Target, an FAD-dependent oxidoreductase from an Actinomycetes bacterium: MFIAGGIGITVFRCMLRYIADEQLQYRVTLVYSNRDRESAAFLDELIELEQVNANLQLVLTMTNDPAWDGESRRIDAELLRDHLGDELQSFTHLIAGPPAMVDGVVGTLHAVGVPEEQLRPSRFSGY

Starting minibinder, 63 residues: RPSVPQIIERLKEVTGNPALADAMVQELDNTIEILDVDNGGPLSEDKLRALHQGLLDSYIEAQ

Backbone model:
């Protein structure tokens, strides 16, 4: 599973394009959190990619966008359980973004019982 | 056609932050390993170049 905030999306967008271009059969769920649509890099491209790739699932959340009619919660245990259910326990989770978001997501995944061995956090700062 | 080290150097220049660029490259390498996109064998030089070029392009487009 990919979990992205801010510039952390750049690595995951790169990999998702590679998977699609090479026609690789990897099941990926991307949880992508932004304040609003305007701040969500690659949003339309990712939505289109999900439509043509049955192995990609998007969970897009906009935490401060009144015009957005989809998910609006921050990444917490209820959001993750609602969208992934039992698969939370079986995924390796790659988490990339601002340090505060990464720390919060790691804490949430620990609280729902995901082992430390299945977490791969990357903290990006200075941008 | 740039090499992987040249693409990484360009990423350092564009970000203006060598530590950030190194962290992004490390996360790309981790993602390659964890997804096993190489099927347990080494990726060709052309595929590694394409992935690193894609990372650079993704950063530039996100700006």
């Amino acid at each position: 599973m990919f979990i992205a905030g801010g510039i952390g999306i750049t690595v995951f967008r790169c990999m998702l394009r590679y998977i699609a271009d090479e026609q690789l059969q990897y099941r990926v769920t991307l949880v992508y959190s932004n304040r609003d649509r305007e701040s969500a890099a690659f949003l339309d491209e990712l939505i289109e990619l999900e439509q043509v790739n049955a192995n990609l699932q998007l969970v897009l959340t906009m935490t401060n966008d009144p015009a957005w009619d989809g998910e609006s919660r921050r990444i917490d245990a209820e959001l993750l359980r609602d969208h992934l259910g039992d698969e939370l326990q079986s995924f390796t989770h790659l988490i990339a973004g601002p340090p505060a978001m990464v720390d919060g997501v790691v804490g949430t995944l620990h609280a729902v019982g995901v082992p430390e061995e299945q977490l791969r956090p990357s903290r990006f700062s200075g941008y | 056609r740039p090499s992987v080290p040249q693409i990484i150097e360009r990423l350092k220049e564009v970000t203006g932050n060598p530590a950030l660029a190194d962290a992004m490259v490390q996360e790309l390498d981790n993602t390659i390993e964890i997804l096993d996109v190489d099927n347990g064998g080494p990726l060709s030089e052309d595929k590694l170049r394409a992935l690193h070029q894609g990372l650079l392009d993704s950063y530039i487009e996100a700006q």

The site combines a helical face of the target, including Thr10, Val11, Arg13, Met15, Tyr18 and Glu22, with strands bearing Leu94, Ser122 and Phe124 and a loop ending at Tyr127. The binder meets it mainly with its second and third helices. Every structure here, and every gain, loss or tie, is computed rather than measured. Each mutant changes binder residues in the incumbent, the best design so far, and is compared with it.

## Mutant 1

In the binder's third helix, Leu51 rests on target Met15 and Tyr18, while Gly54 grazes target Cys14. What does Leu51Gln/Gly54Asp do?

Prediction: Computed binding drops sharply, and the model cannot place the binder reliably. Polar groups may be costly on this greasy patch, though either change could be responsible.

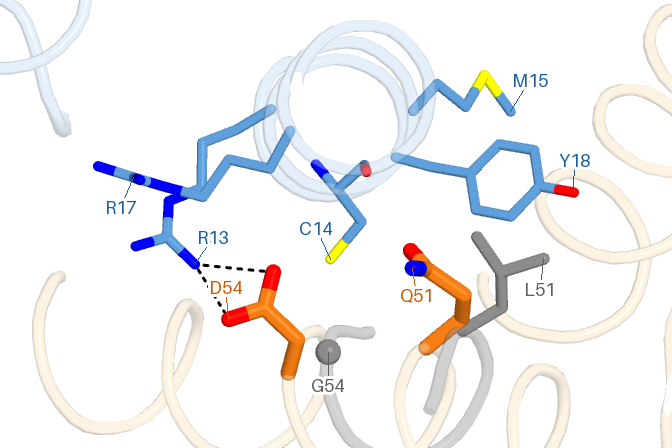
Leu51Gln/Gly54Asp near target Cys14, Met15 and Tyr18, with old side chains gray, new ones orange and target residues blue. Only one of the repeated predictions is pictured each time, with dashes for its possible hydrogen bonds; the text goes by what most predictions agree on, which may be fewer bonds.

## Mutant 2

Second-helix Leu20 lies against target Phe124 and Tyr127. Gly54 has little contact, and Ser58 touches target Thr10 and hydrogen-bonds to target Arg13. How does Leu20His/Gly54Lys/Ser58Leu fare?

Prediction: The modelled interaction gets weaker. His20 keeps both aromatic partners and Lys54 forms a salt bridge with target Asp21. Leu58, however, bonds to Arg13 only through backbone, and binder Asn17 loses its hydrogen bond to target Gly126. These losses may outweigh the new contacts.

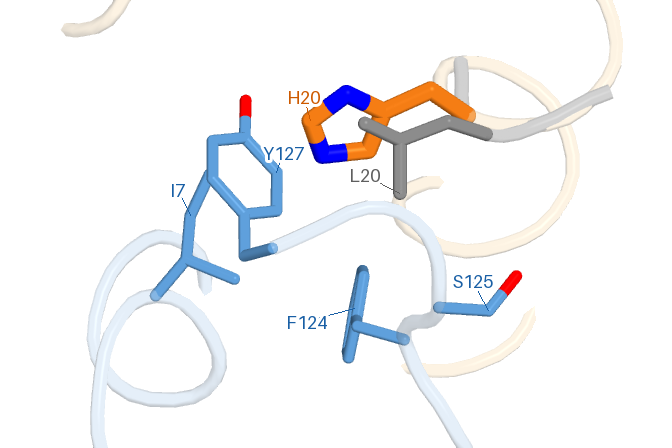
Leu20His beside target Ile7, Phe124 and Tyr127.

## Mutant 3

Leu28, in the second helix, touches target Val11, and Leu51 covers target Met15 and Tyr18. What follows from Leu28Phe/Leu51Lys?

Prediction: The mutant is far less likely to bind, by the model, and has no dependable pose. Extra bulk and a partly buried charge are both plausible causes.

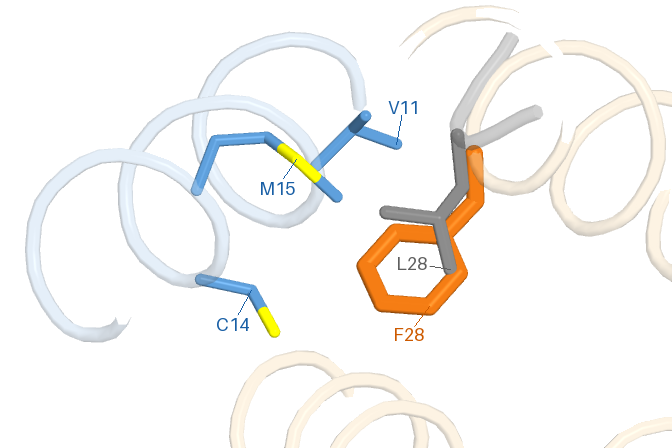
Leu28Phe with target Val11, Cys14 and Met15.

## Mutant 4

Thr31 of the second helix sits against target Phe2, Met15 and Leu94. What happens when Thr31Ser removes its methyl group?

Prediction: Predicted binding is improved, and this becomes the incumbent. Ser31 retains only Met15, but new hydrogen bonds join binder Asn17 to target Ser125 and binder Ala23 to target Ser122, while binder Glu27 loses its bond to Ser122. The smaller side chain may let the helix settle more comfortably.

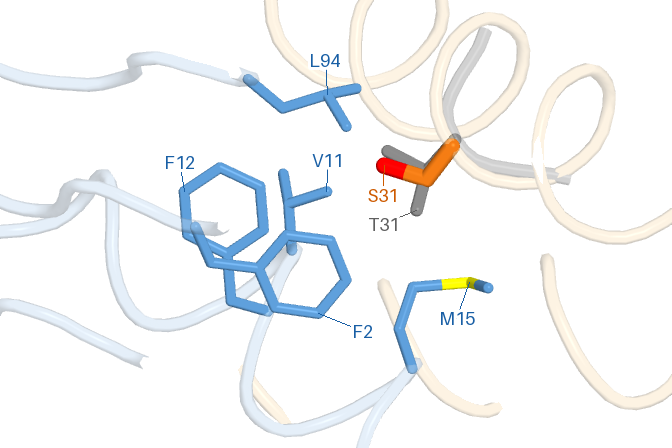
Thr31Ser among target Phe2, Met15 and Leu94.

## Mutant 5

Binder Ala23 and Met24 both touch target Phe124, and Ala23's backbone bonds to target Ser122. In the third helix, Glu61 pairs with target Arg13 and touches target Phe42. What about Ala23Leu/Met24Val/Glu61Lys?

Prediction: Predicted affinity is much lower, with no trustworthy placement. Lysine would put a positive charge beside Arg13, but reshaping the surface against Phe124 could matter as much.

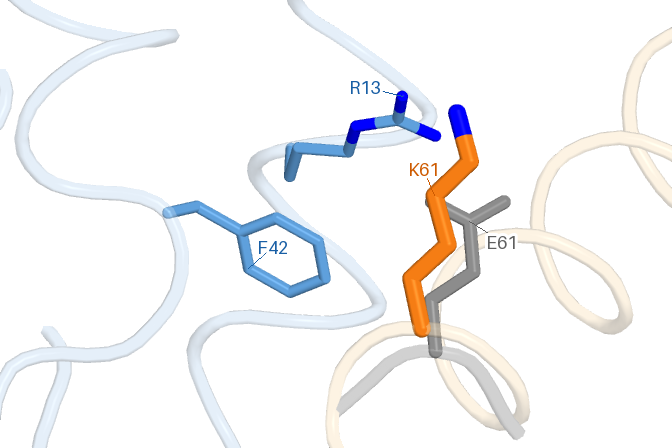
Glu61Lys near target Arg13 and Phe42.

## Mutant 6

Leu20 spans target Phe124 and Tyr127. How does Leu20Val, shorter but still hydrophobic, compare?

Prediction: Computed binding goes down steeply. Val20 reaches only Tyr127, and binder Asn17 loses its bonds to the backbone of target Ser125 and Gly126. Leucine's reach seems to hold this end of the interface together.

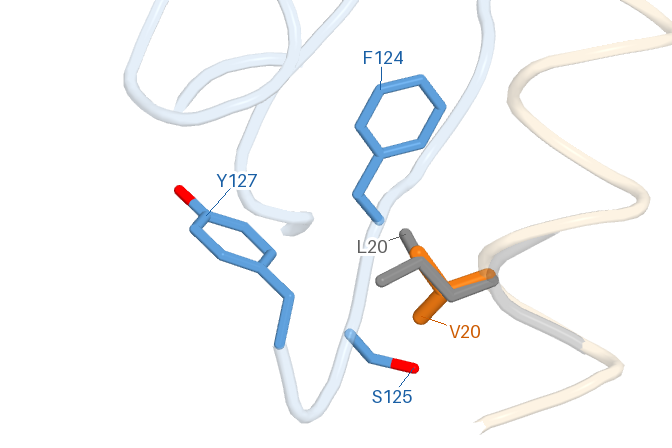
Leu20Val beside target Phe124, Ser125 and Tyr127.

## Mutant 7

Leu55, in the third helix, lies on target Thr10 and Val11. What is the effect of Leu55Phe?

Prediction: The modelled interaction gets much weaker, and no convincing pose emerges. Both side chains are hydrophobic, so shape is the likely problem: a rigid ring may not fit against the target helix.

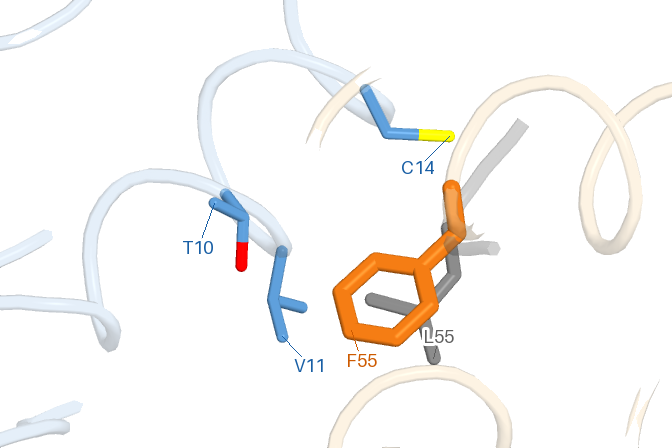
Leu55Phe with target Thr10, Val11 and Cys14.

## Mutant 8

Binder Lys47 and Leu51 both lean on target Tyr18, and Lys47 forms a salt bridge with target Glu22. Where does Lys47Trp/Leu51Lys lead?

Prediction: Predicted binding is greatly reduced, leaving the binder's position uncertain. Tryptophan cannot make the salt bridge, and the positive charge moves to a greasier spot. Either could be costly.

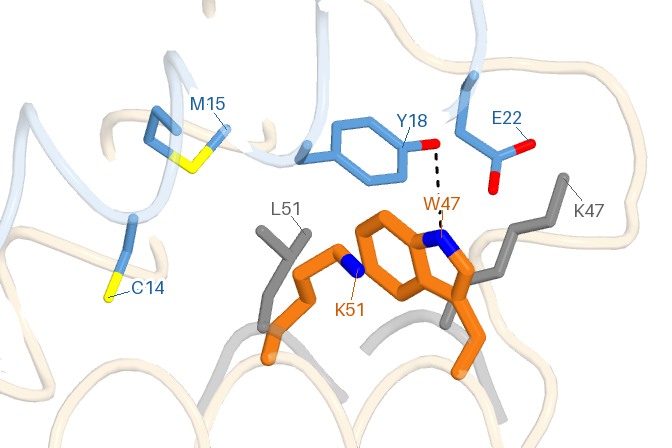
Lys47Trp/Leu51Lys near target Met15, Tyr18 and Glu22.

## Mutant 9

Leu20 contacts target Phe124 and Tyr127, while Asn30, further along the helix, touches target Arg120. What does Leu20Arg/Asn30His bring?

Prediction: Computed binding falls a long way. Arg20 bonds to the backbone of target Gly126 but leaves both rings, and His30 merely brushes target Ser122. Binder Asn17 and Ala23 lose their hydrogen bonds. The losses resemble those with Val20, which suggests position 20 without proving it.

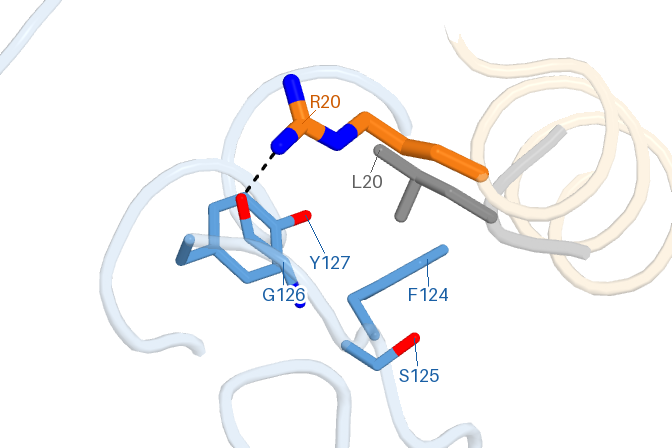
Leu20Arg with target Phe124, Gly126 and Tyr127.

## Mutant 10

Along the second helix, Leu28 touches target Val11 and Met15, Ile32 skims Met15, and Leu35 meets target Met15, Tyr18 and Leu24. How does Leu28Val/Ile32Leu/Leu35Lys do?

Prediction: By the model, binding is far less likely, and no pose is reliable. Shortening one leucine and replacing another with a charge probably disrupts the hydrophobic cover over Met15.

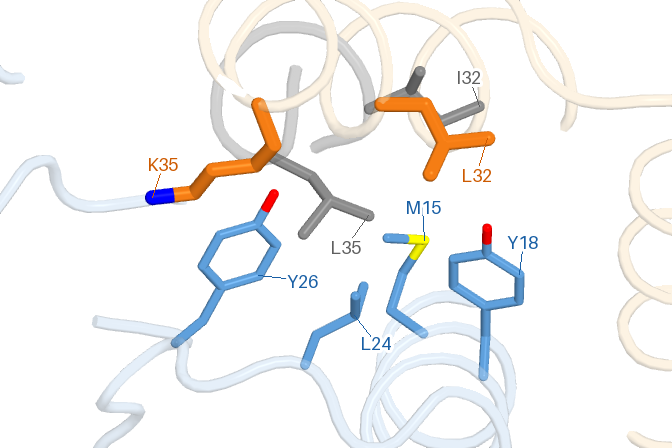
Ile32Leu/Leu35Lys near target Met15, Tyr18 and Leu24.

## Mutant 11

Binder Leu28 and Ile32 border target Met15, and Leu43, in a binder loop, touches target Tyr18. What comes of Leu28Met/Ile32Ser/Leu43Val?

Prediction: Predicted affinity is far lower, and the model settles on no clear arrangement. Serine and valine remove hydrophobic bulk, which might loosen the interface or the binder's own fold.

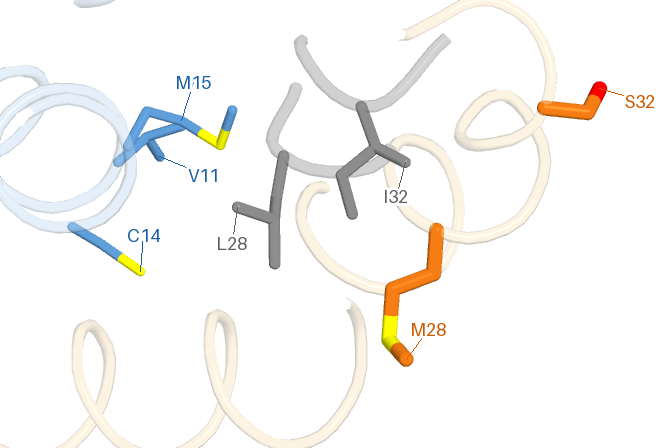
Leu28Met/Ile32Ser, laid onto the earlier design's pose, with target Val11, Cys14 and Met15.

## Mutant 12

Leu51 rests on target Tyr18, and the binder's last residue, Gln63, only grazes target Ile7. What does Leu51Ala/Gln63Ile do?

Prediction: The modelled interaction weakens greatly, with no credible pose. Alanine adds no polarity, so the suspect is the gap left beside Tyr18, although Ile63 cannot be excluded.

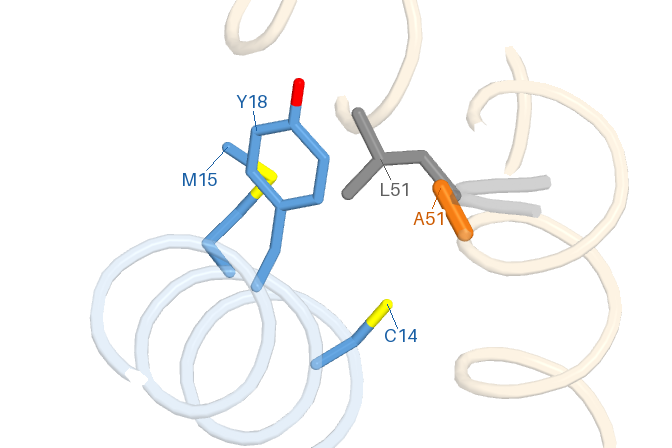
Leu51Ala beside target Cys14, Met15 and Tyr18.

## Mutant 13

Binder Glu27 lies among target Val11, Phe12, Leu94 and Ser122 and bonds to the backbone of target Ile95. Binder Asp36 has no lasting target contact. How does Glu27Gln/Asp36Glu compare?

Prediction: Computed binding goes up, and both changes carry forward. Gln27 keeps those partners and adds a bond to the backbone of target Arg120, while Glu36 stays clear of the target. A neutral amide that both donates and accepts hydrogen bonds plausibly suits this sheltered spot, though it is not tested alone.

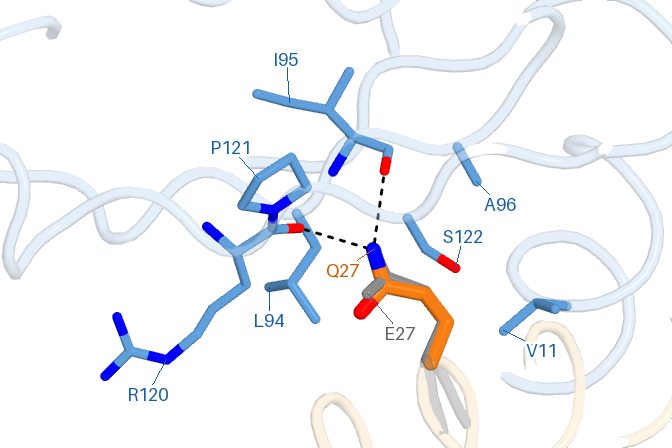
Glu27Gln with target Val11, Leu94, Ile95, Arg120 and Ser122.

## Mutant 14

Leu35 now contacts target Met15, Tyr18, Ile19 and Tyr26. Lys47 touches target Tyr18 and pairs with target Glu22, and Gln63 brushes target Ile7. What about Leu35Ile/Lys47Asn/Gln63Asn?

Prediction: Predicted binding is heavily reduced. Ile35 loses both tyrosines, Asn47 trades the salt bridge for a hydrogen bond to Tyr18, and Asn63 has no steady partner. Distant bonds from binder Asn17 and Ala23 also vanish, suggesting that the whole binder shifts.

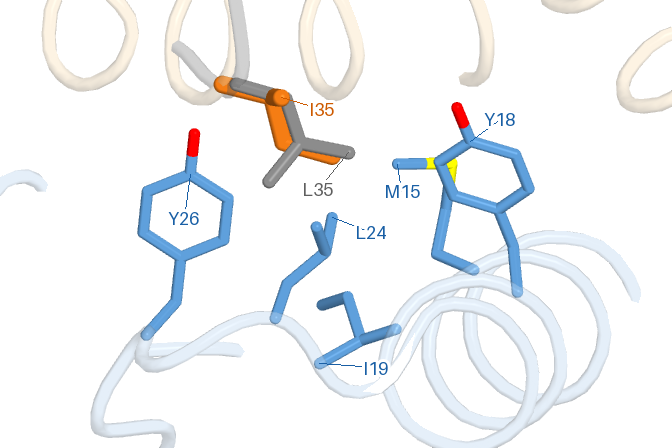
Leu35Ile among target Met15, Tyr18, Ile19 and Tyr26.

## Mutant 15

Leu28 sits on target Val11 and Met15, while Ser58 touches target Thr10 and bonds to target Arg13. What results from Leu28Phe/Ser58Thr?

Prediction: Predicted affinity is much lower. Both positions keep their partners, Phe28 adds target Cys14, and Thr58 adds target Phe42, but binder Leu55 loses Thr10. Added bulk may prop the helices apart, although the contacts do not explain so large a drop.

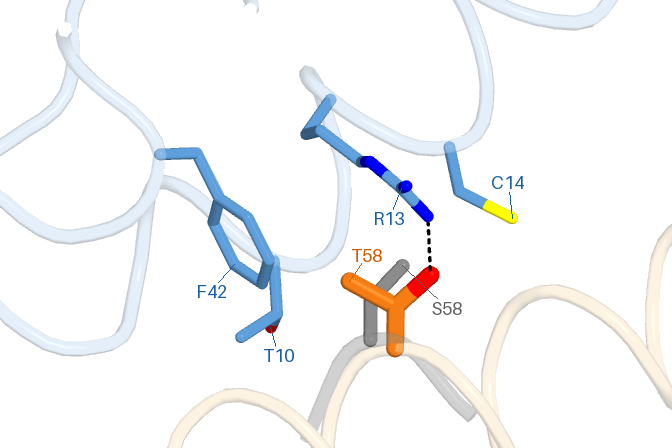
Ser58Thr with target Thr10, Arg13 and Phe42.

## Mutant 16

Ala50, in the third helix, makes no steady contact with the target. What does Ala50Arg do?

Prediction: Predicted binding is essentially unchanged, so the incumbent stays. Arg50 forms a salt bridge with target Glu22. That residue already pairs with binder Lys47, and another exposed charge pair may add little.

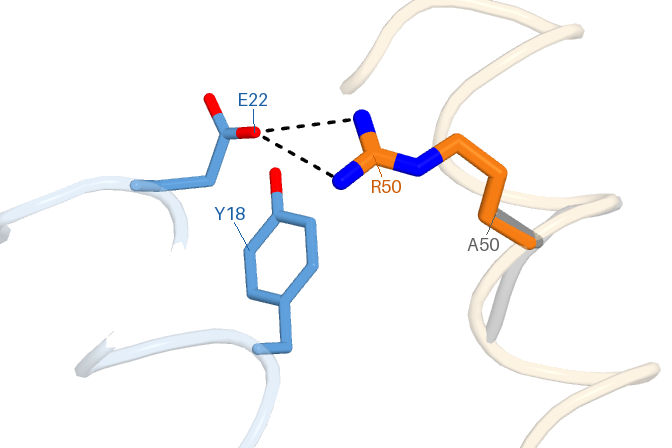
Ala50Arg near target Tyr18 and Glu22.

## Mutant 17

Leu35 meets target Met15, Tyr18, Ile19 and Tyr26, and Leu51 touches Tyr18. Glu61 pairs with target Arg13 beside target Phe42. How does Leu35Ile/Leu51Phe/Glu61Arg fare?

Prediction: The modelled interaction gets far weaker. Ile35 loses Ile19 and Phe51 gains Met15. Arg61 finds a salt bridge with target Glu45 but sits close to the like charge of Arg13. Repulsion would also fit the mutant carrying Lys61, though neither isolates that position.

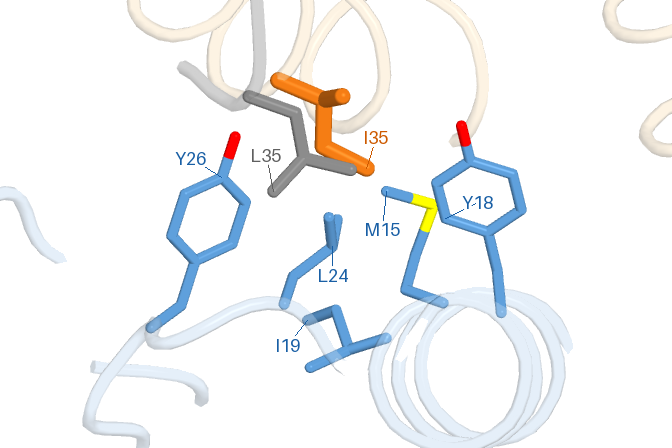
Leu35Ile beside target Met15, Tyr18, Ile19 and Tyr26.

## Mutant 18

Binder Asp29 and Val37, in the second helix, and Ala50, in the third, all lack steady target contacts. What follows from Asp29Glu/Val37Lys/Ala50Arg?

Prediction: Predicted affinity is higher, and this mutant takes over as incumbent. Arg50 pairs with target Glu22, and binder Leu51 gains target Met15, while Glu29 and Lys37 stay off the target. Since Ala50Arg alone is neutral, the other changes probably contribute, perhaps by stabilizing the helix. The contacts do not show how.

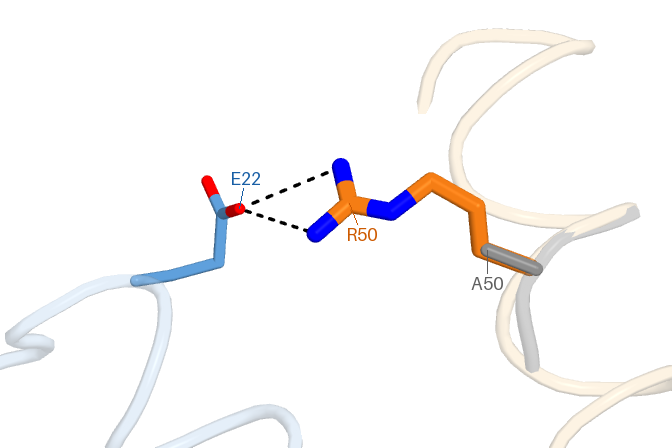
Ala50Arg with target Glu22.

## Mutant 19

Leu20 still lies against target Phe124 and Tyr127. What is the effect of Leu20Glu?

Prediction: Computed binding goes down sharply. Glu20 keeps Phe124 and hydrogen-bonds to target Ser125 but leaves Tyr127, and binder Ala23 loses its bond to target Ser122. As with valine and arginine, failing to cover both rings appears costly.

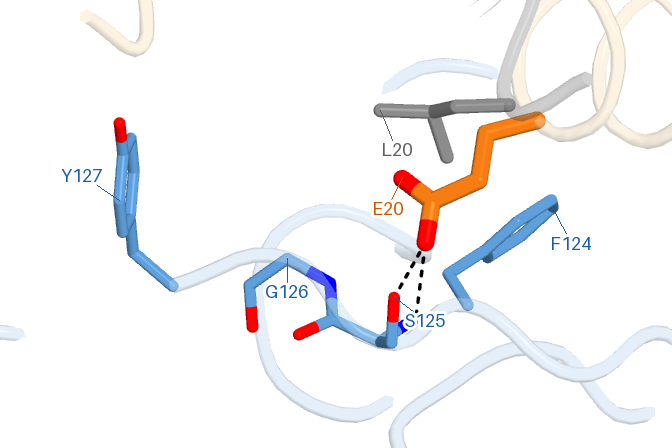
Leu20Glu with target Phe124, Ser125 and Tyr127.

## The final design

The best design is mutant 18, which carries Glu27Gln/Asp29Glu/Thr31Ser/Asp36Glu/Val37Lys/Ala50Arg. Its predicted binding is far stronger than the starting design's, and the model is confident of its interface.

Final sequence: RPSVPQIIERLKEVTGNPALADAMVQQLENSIEILEKDNGGPLSEDKLRRLHQGLLDSYIEAQ

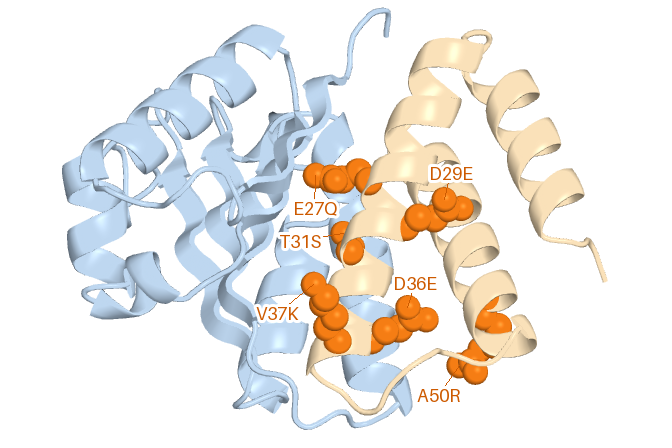
The final complex, target pale blue and binder pale orange, with side chains that differ from the start as orange spheres.

## What this target wants

The predictions favor leucine at binder position 20, spanning target Phe124 and Tyr127, and at 55, against target Thr10 and Val11. Single changes support both. They also favor keeping binder Leu28, Leu35 and Leu51 over target Val11, Met15 and Tyr18, although these are changed only in combination.

Among polar residues, the model prefers a small serine at binder position 31 and probably a neutral glutamine at 27, bonding to the target's backbone. Its best design retains binder Ser58 and Glu61 facing target Arg13, Lys47 facing target Glu22, and the hydrogen bonds from binder Asn17 and Ala23 to target Gly126 and Ser122.

The results argue against charges, shorter side chains or aromatic rings in place of the interface leucines, and against a positive charge beside target Arg13. An added salt bridge or hydrogen bond does not by itself ensure better predicted binding, especially when it costs a hydrophobic contact.